# Changing a nanobody against a spider vigilin

The surface of vigilin covered by this nanobody runs from a helical stretch and a glycine-rich loop across to the exposed edge of a β-sheet. The target comes from the Araneoidea spiders, and its sequence may be a single domain of the protein. All structures and binding effects here were computed rather than measured, and could be mistaken.

Target sequence: MYMEEFSIDSSVHSRIIGSRGRNVVKIMDMFKVFIRFPRPSDPDPDLVVIQGAEDDVLDAKDHLLNLEEEYLRIKNLNKFLINLK

Starting nanobody: QVQLVESGGGLVQAGGSLRLSCAASGSLFEFVFLGWYRQAPGKQRELVAVITSGGTTIYADSVEGRSTISSDNAKNTVYLQLSSLKPEDTAVYYCNAERWSGDSSDNVEEYWGQGTQVTVSS

Predicted complex (target, then binder):
Amino acid sequence: MYMEEFSIDSSVHSRIIGSRGRNVVKIMDMFKVFIRFPRPSDPDPDLVVIQGAEDDVLDAKDHLLNLEEEYLRIKNLNKFLINLK
Amino acid sequence: QVQLVESGGGLVQAGGSLRLSCAASGSLFEFVFLGWYRQAPGKQRELVAVITSGGTTIYADSVEGRSTISSDNAKNTVYLQLSSLKPEDTAVYYCNAERWSGDSSDNVEEYWGQGTQVTVSS
């Protein structure tokens, strides 16, 4: 079992996870990987862990990094629009 | 409050089999996954197997081909069948589950059992 630890900005975790975890379960099932997000007690709130077959883990990591980029862009756009008033 | 209760551990000879059970006090549909970890003396806790709410199963290399994780939703129970047991499988086995609350969608509710000892003798 391959394991990857990497940073995803904690501000986007909820969008990746989705209501009641529905989005993250779809990602785990799509890539055949197990994904663990940080718990409130963990010292690094950005540290995400993926476990599974190596190719699947690397593909899932790329997917999460792409989602992070997209969701940070949307977050920044919404902040800009709110501030135009 | 969800409780996880493990059973099925014990002393077994090498080459033997065990079925570990993890009974949940609530519906299994409330969890995004349930899984098994183990911790041998002087070692870090490690993932053994997990089953997602969508039915995807993932196994550690050390038990792949020798283990099966499955669920019985009617009994709210997850099983880990271990076969061809080796002395290196000796550890405390823990059931683990995570639930994501609708009123705390960016928070995880994590549950652990108390552990069940598996000892494999040669």

Numbering is sequential along each chain, with no antibody scheme. In the starting model, the binder's CDR1, CDR2 and adjoining framework lay against target Met1, Val25, Met28, Asp29 and Lys32 to Phe34. CDR3 reached target Ile17, Arg20, Gly21, Arg36 and Arg39. Every change was made in the binder, on the current lead, meaning the best design up to that point.

## Trial 1: Glu110 to Gln

The predicted binding call for Glu110 to Gln was essentially no change. In CDR3, the glutamate formed salt bridges with target Arg36 and Arg39. Neutral glutamine gave up both but still rested against Arg39, suggesting that this charge was dispensable in the starting design, which remained the lead.

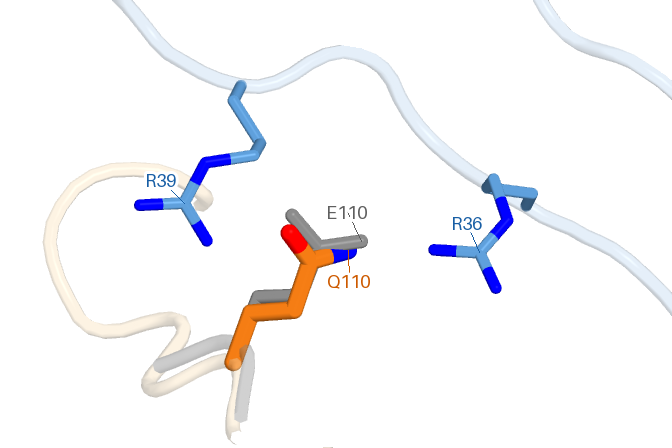
Glu110 to Gln beside target Arg36 and Arg39, with the old side chain gray, the new one orange and target residues blue. In every panel, a dashed line is a polar contact in that particular model; only those that persist from model to model count as bonds in the text.

## Trial 2: Gly54 to Asn

In the Gly54 to Asn variant, modelled binding was weaker than in the current lead. This CDR2 glycine only grazed target Val25 and Asp29. Asparagine added a hydrogen bond to Asp29, but binder Thr52 lost its packing against target Met28. A side chain here may disturb the seating of the loop.

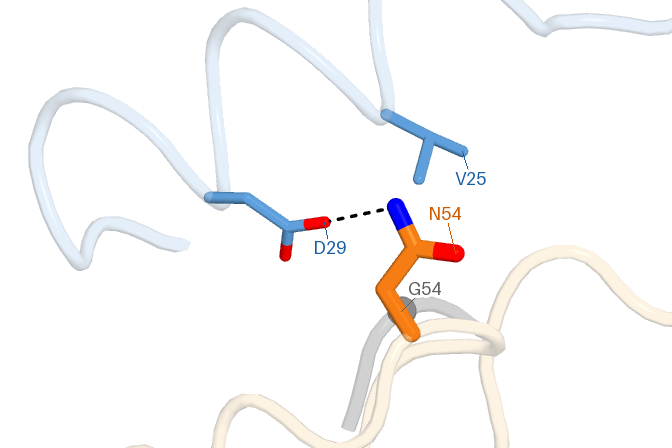
Gly54 to Asn near target Val25 and Asp29.

## Trial 3: Thr52 to Leu, Gly102 to Leu, Ser105 to Asp, Glu110 to Asp

These four changes were predicted to be unfavorable for binding. Leu52 still lay against target Met28 but had no hydroxyl to offer Asp29, from which binder Thr56 also drew back. In CDR3, Leu102 settled against target Arg20, Asp105 made no lasting contact, and Asp110 kept both salt bridges. The loosened hold on Asp29 is a plausible cause, though it was not isolated.

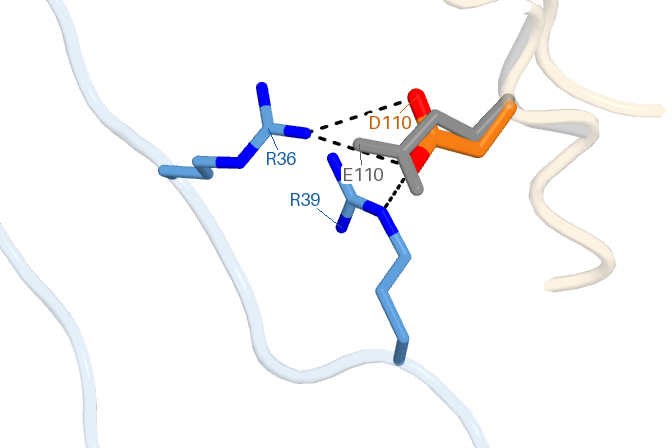
Glu110 to Asp with target Arg36 and Arg39.

## Trial 4: Tyr59 to Gly

The computed call for Tyr59 to Gly was a gain, and it became the current lead. Both residues at this CDR2 position merely brushed target Met1, so the effect was probably indirect. Binder Leu47 reached target Gln51, binder Ser105 hydrogen-bonded to the backbone of target Pro38, and binder Asp61 released Met1. Removing the ring may have let the nanobody settle differently.

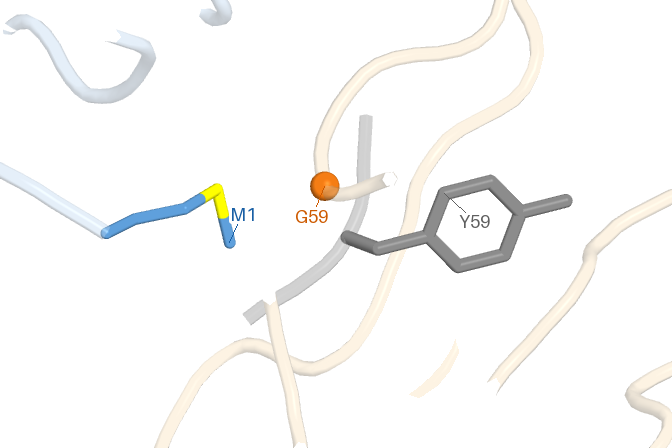
Tyr59 to Gly beside target Met1.

## Trial 5: Glu98 to Asp

With Glu98 to Asp, predicted binding was far weaker than in the current lead. This CDR3 acid now paired with target Arg39, and the shorter aspartate kept that salt bridge. Elsewhere, binder Ser105 lost target Pro38 and binder Ile58 left target Lys32, while binder Asp61 regained target Met1. The local contacts do not explain so large a drop.

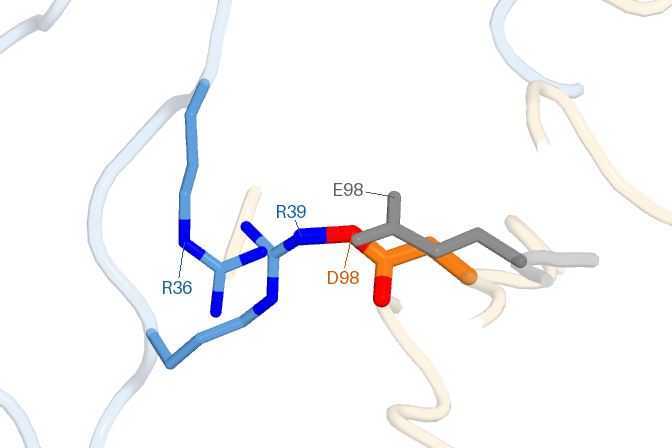
Glu98 to Asp near target Arg36 and Arg39.

## Trial 6: Phe33 to Leu, Ile58 to Val, Gly102 to Ser, Ser105 to Thr

The modelled effect of this set was strongly unfavorable. Binder Leu33 added target Met28 to its contact with Phe34. Val58 left target Lys32, kept Val33 and reached Met1, Phe34 and Gln51, while binder Leu47 lost Met1 and Gln51. Both CDR3 changes preserved their hydrogen bonds to the target backbone. The packing was rearranged, but no single change can be blamed.

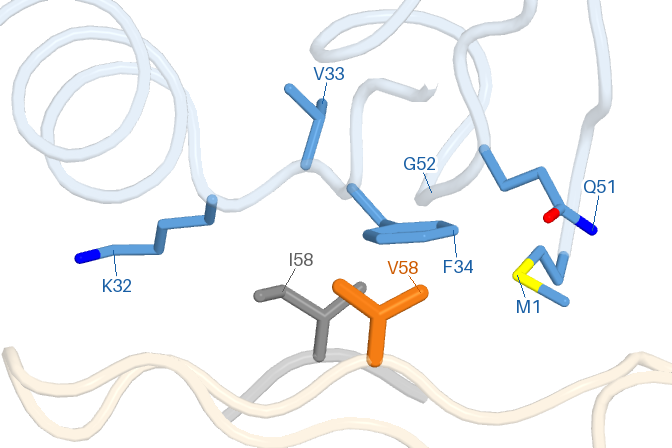
Ile58 to Val among target Met1, Lys32, Val33, Phe34 and Gln51.

## Trial 7: Gly54 to Ser, Gly59 to Tyr, Trp100 to Tyr, Ser105 to Pro

The predicted call for this combination was a loss. Ser54 remained marginal to the interface, and Tyr59 undid the earlier gain in sequence. Tyr100 kept target Ile17 and Arg20 but not Gly21. Pro105, unable to donate a hydrogen bond, left target Pro38 for His13, Ser14 and Ile17. Restoring Tyr59 may account for part of the decline.

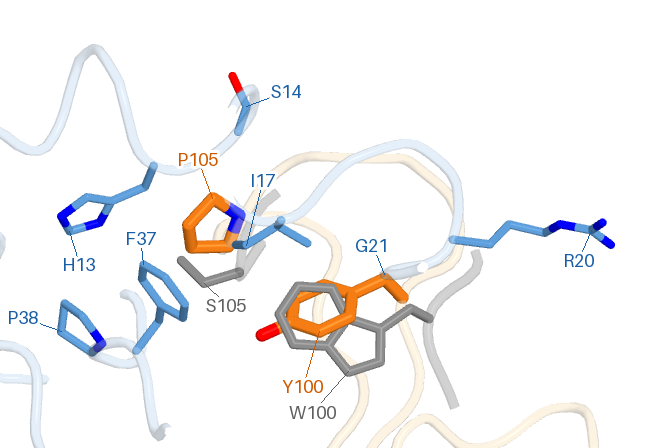
Ser105 to Pro and Trp100 to Tyr near target His13, Ser14, Ile17, Arg20 and Pro38.

## Trial 8: Ser105 to Thr

In the Ser105 to Thr variant, computed binding was about as strong as in the current lead. Threonine kept the hydrogen bond to the backbone of target Pro38 and added packing along Phe37 to Arg39. That extra contact brought no clear benefit, and serine stayed.

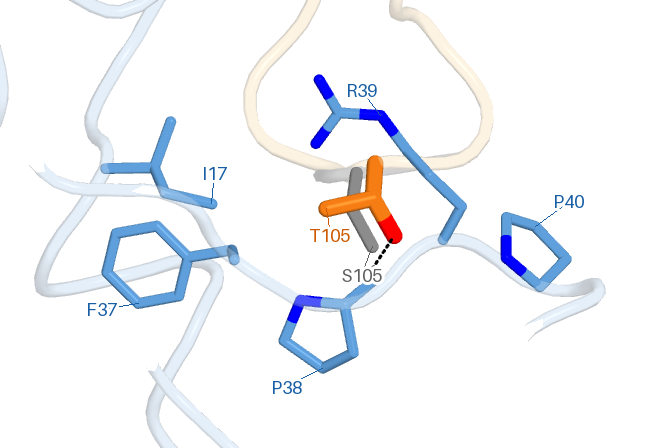
Ser105 to Thr beside target Phe37, Pro38 and Arg39.

## Trial 9: Thr56 to Ile

Thr56 to Ile was predicted to be very unfavorable for binding. The CDR2 threonine had hydrogen-bonded to target Asp29 while lying against Asp29 and Lys32. The variant could not be placed reliably on the target, so its contacts are unknown. Isoleucine keeps the β-branch but lacks the hydroxyl, which probably matters between two charged side chains.

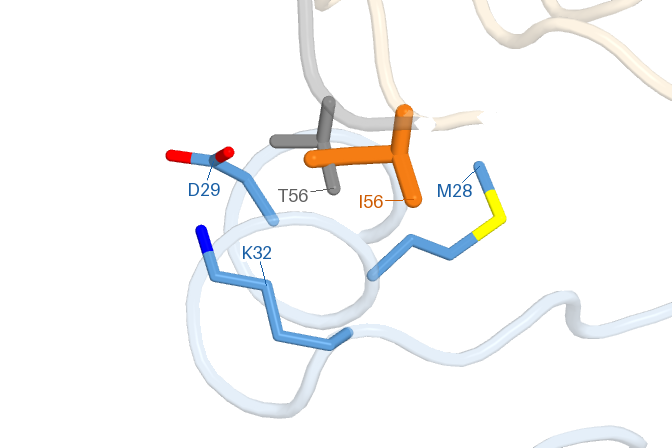
Thr56 to Ile near target Met28, Asp29 and Lys32.

## Trial 10: Phe33 to Thr

The modelled call for Phe33 to Thr was a gain, and it joined Gly59 in the current lead. The CDR1 phenylalanine had touched target Phe34, whereas threonine touched both Phe34 and Met28. A compact side chain may fit this hydrophobic patch better. Leucine had reached the same pair in trial 6, but its companions obscured its effect.

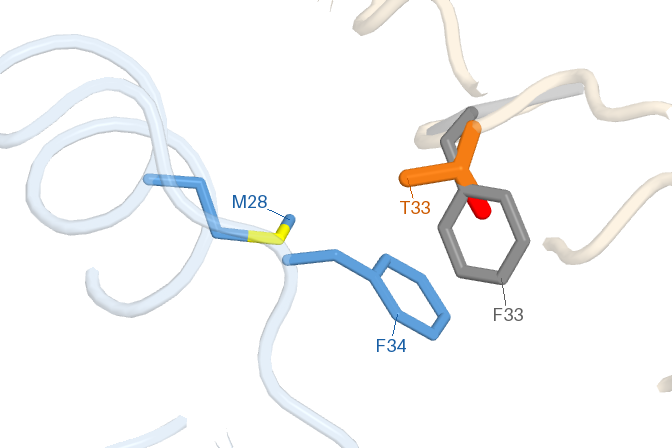
Phe33 to Thr against target Met28 and Phe34.

## Trial 11: Thr52 to Ser, Gly54 to Asn, Asp103 to Tyr, Val108 to Tyr

In this variant, predicted binding was much weaker than in the current lead. Ser52 failed to hold the hydrogen bond to target Asp29, although Asn54 pressed against Val25 and Asp29. Tyr103 moved from target Ser14 and Gly18 to Ser19, and Tyr108 added a hydrogen bond to target Arg36. Asn54 had already scored poorly alone, and a second disturbance in CDR2 may have compounded it.

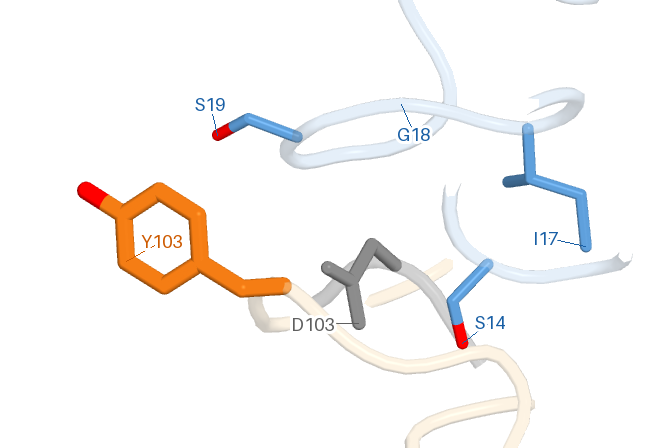
Asp103 to Tyr near target Ser14, Gly18 and Ser19.

## Trial 12: Val32 to Ile, Thr56 to Ile, Glu98 to Asn, Glu110 to Asp

The computed effect of these changes was markedly unfavorable. Ile32 still met target Val25, and Asp110 kept the salt bridge to target Arg39, but neutral Asn98 lost it. Ile56 lay against target Asp29 and Lys32 with no hydrogen bond. Given trial 9, it is the likeliest culprit.

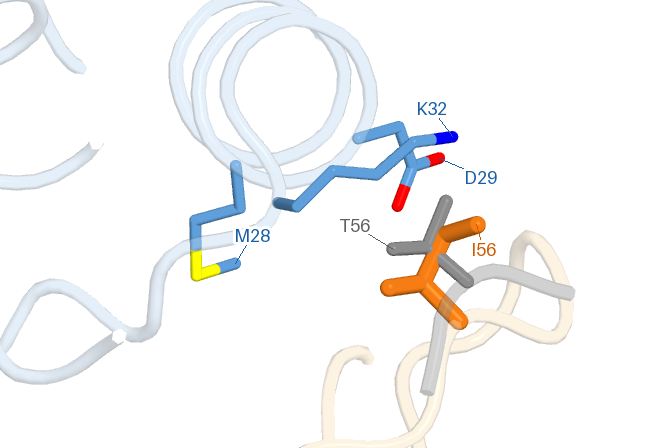
Thr56 to Ile beside target Asp29 and Lys32.

## Trial 13: Thr56 to Leu, Asp103 to Glu, Ser104 to Gly, Glu110 to Arg

The predicted call here was a large loss. Leu56 touched only target Lys32, and binder Thr52 also let go of target Asp29. Glu103 and Gly104 scarcely reached the target. Arg110 hydrogen-bonded to the backbone of target Phe37 but put a positive charge next to Arg39. Both that repulsion and the abandoned Asp29 could have contributed.

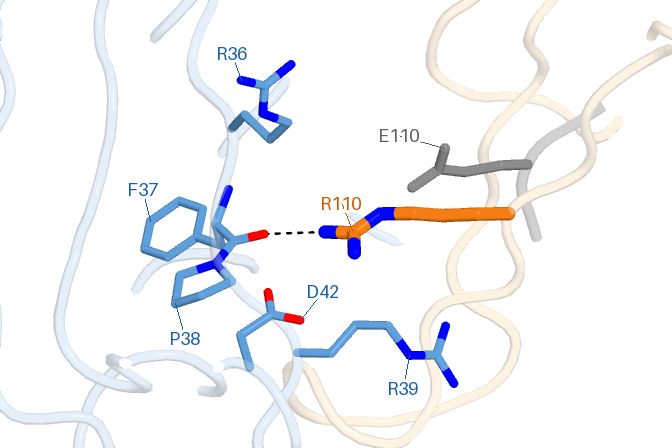
Glu110 to Arg near target Arg36, Phe37 and Arg39.

## Trial 14: Glu98 to Asp

On the lead carrying Thr33, Glu98 to Asp left modelled binding about as strong as before and was not kept. The salt bridge with target Arg39 again survived. The contrast with trial 5 may reflect the different background or uncertainty in the predictions.

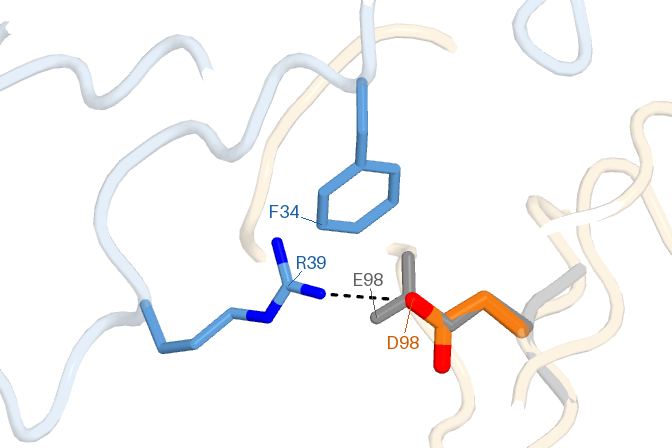
Glu98 to Asp with target Phe34 and Arg39.

## Trial 15: Glu110 to Trp

Glu110 to Trp had a strongly unfavorable predicted effect. The indole lay against target Arg36 and Arg39, but the salt bridges to Arg39 from both binder positions 110 and 98 disappeared, as did binder Ser105's bond to target Pro38. The bulky ring may have upset the polar network around it.

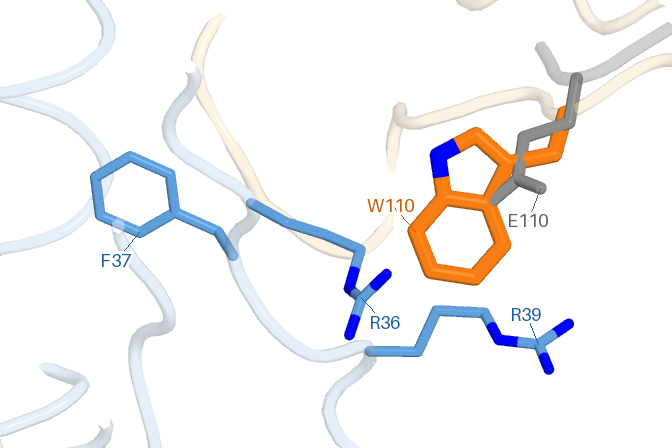
Glu110 to Trp against target Arg36 and Arg39.

## Trial 16: Glu110 to Gln

The computed call for Glu110 to Gln was this time a large loss. A hydrogen bond replaced the salt bridge with target Arg39, and binder Ser105 came away from target Pro38. Since the same change was neutral in trial 1, the value of this charge seems to depend on its surroundings.

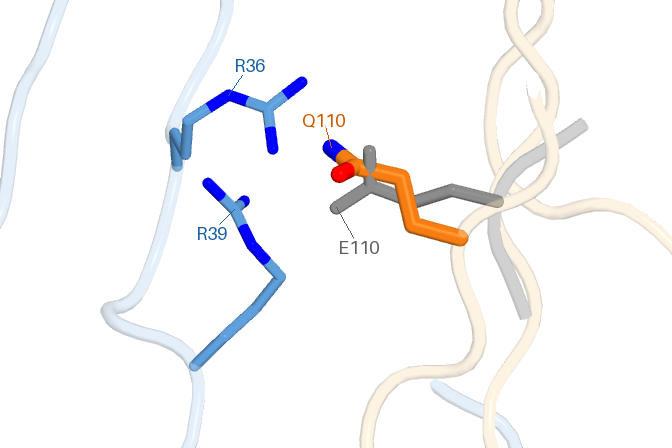
Glu110 to Gln beside target Arg36 and Arg39.

## Trial 17: Leu34 to Met, Glu98 to Asp, Ser104 to Asp, Glu110 to Asp

This variant's predicted binding roughly matched the current lead, which stayed. Binder Met34 and Asp104 made little or no target contact. Both shortened acids paired with target Arg39, and Asp110 also reached Arg36. That may have offset the contacts lost between binder Trp100 and target Gly21, and between binder Ser105 and target Pro38.

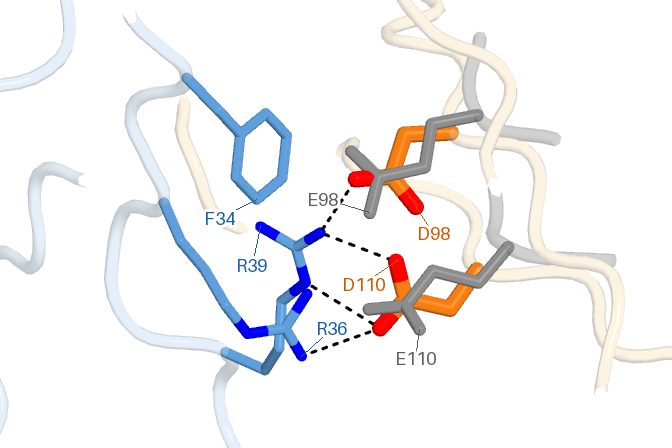
Glu110 to Asp and Glu98 to Asp with target Arg36 and Arg39.

## Trial 18: Phe29 to Ser, Glu98 to Asp, Trp100 to Ala, Glu110 to Gln

The modelled effect of these four was favorable, and all entered the current lead. Position 29 stayed clear of the target. Trp100 had covered target Ile17, Arg20 and Gly21, whereas Ala100 made a main-chain hydrogen bond with Gly21. Asp98 switched from target Arg39 to Arg36, which binder Tyr37 also engaged, and Gln110 lay against both arginines. Removing the indole may have let CDR3 approach the target's loop more closely, although no trial isolated that change.

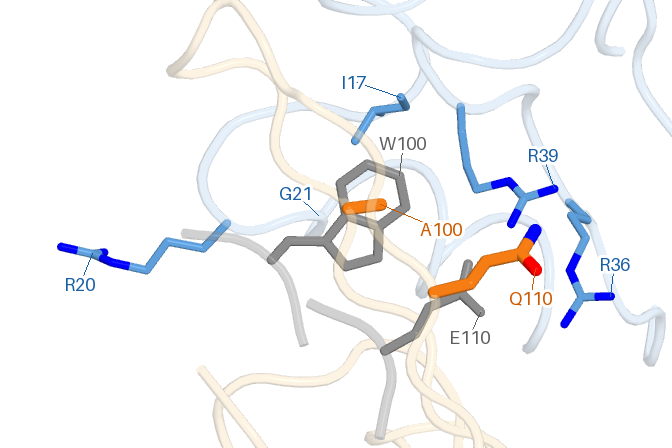
Trp100 to Ala and Glu110 to Gln near target Ile17, Arg20, Gly21, Arg36 and Arg39.

## Trial 19: Gly54 to Pro, Ser101 to Gly, Gly102 to Asn, Asp106 to Ser

The predicted call for this set was a large loss. Pro54 pressed on target Val25 and Asp29, and Ser106 left target Pro40 for Ser14. Positions 101 and 102 lost their hydrogen bonds to the backbone of target Arg20 and Gly18, while binder Ala100 and Asp103 lost theirs to target Gly21 and Ser19. That unravelling probably mattered, though Pro54 may share the blame.

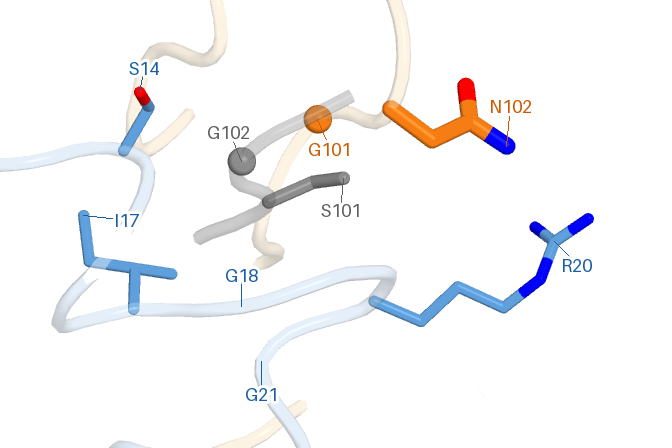
Ser101 to Gly and Gly102 to Asn beside target Gly18, Arg20 and Gly21.

## What this target wants from a binder

The best design came from trial 18 and carried Phe29 to Ser, Phe33 to Thr, Tyr59 to Gly, Glu98 to Asp, Trp100 to Ala and Glu110 to Gln. It was predicted to bind far better than the start, with a confidently modelled interface.

Final nanobody: QVQLVESGGGLVQAGGSLRLSCAASGSLSEFVTLGWYRQAPGKQRELVAVITSGGTTIGADSVEGRSTISSDNAKNTVYLQLSSLKPEDTAVYYCNADRASGDSSDNVEQYWGQGTQVTVSS

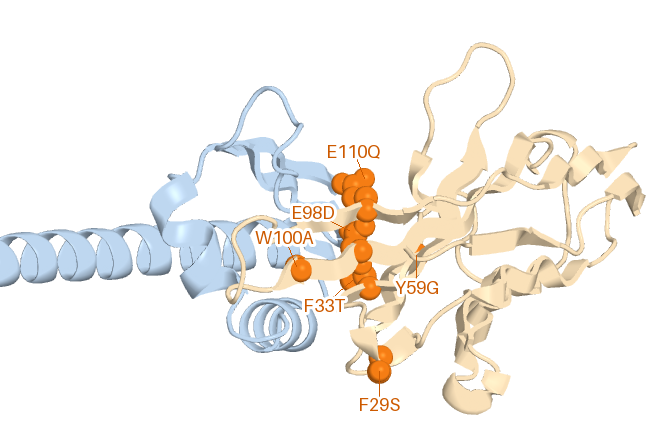
The final complex, with the target pale blue, the binder pale orange and side chains that differ from the start as orange spheres.

At target Asp29, the predictions favor hydroxyls from binder Thr52 and Thr56, with glycine at 54. Over target Val25, Met28 and Phe34, they favor modest side chains such as binder Val32, Thr33, Val50 and Ile58. Glycine was preferred to tyrosine at binder position 59.

Target Arg36 and Arg39 appear to want an acid at binder position 98, supported by polar Tyr37 and Asn96, with Val108 alongside. Position 110 tolerated an acid or, in some backgrounds, glutamine. The target's Gly18 to Gly21 loop was best matched by small residues at binder positions 100 to 103, hydrogen-bonding largely to its backbone.

The predictions argue against hydrophobic replacements at binder position 56, larger residues at 54, and tryptophan or probably arginine at 110. They also caution against assuming that an added contact helps, or that a change will behave the same way in a new background.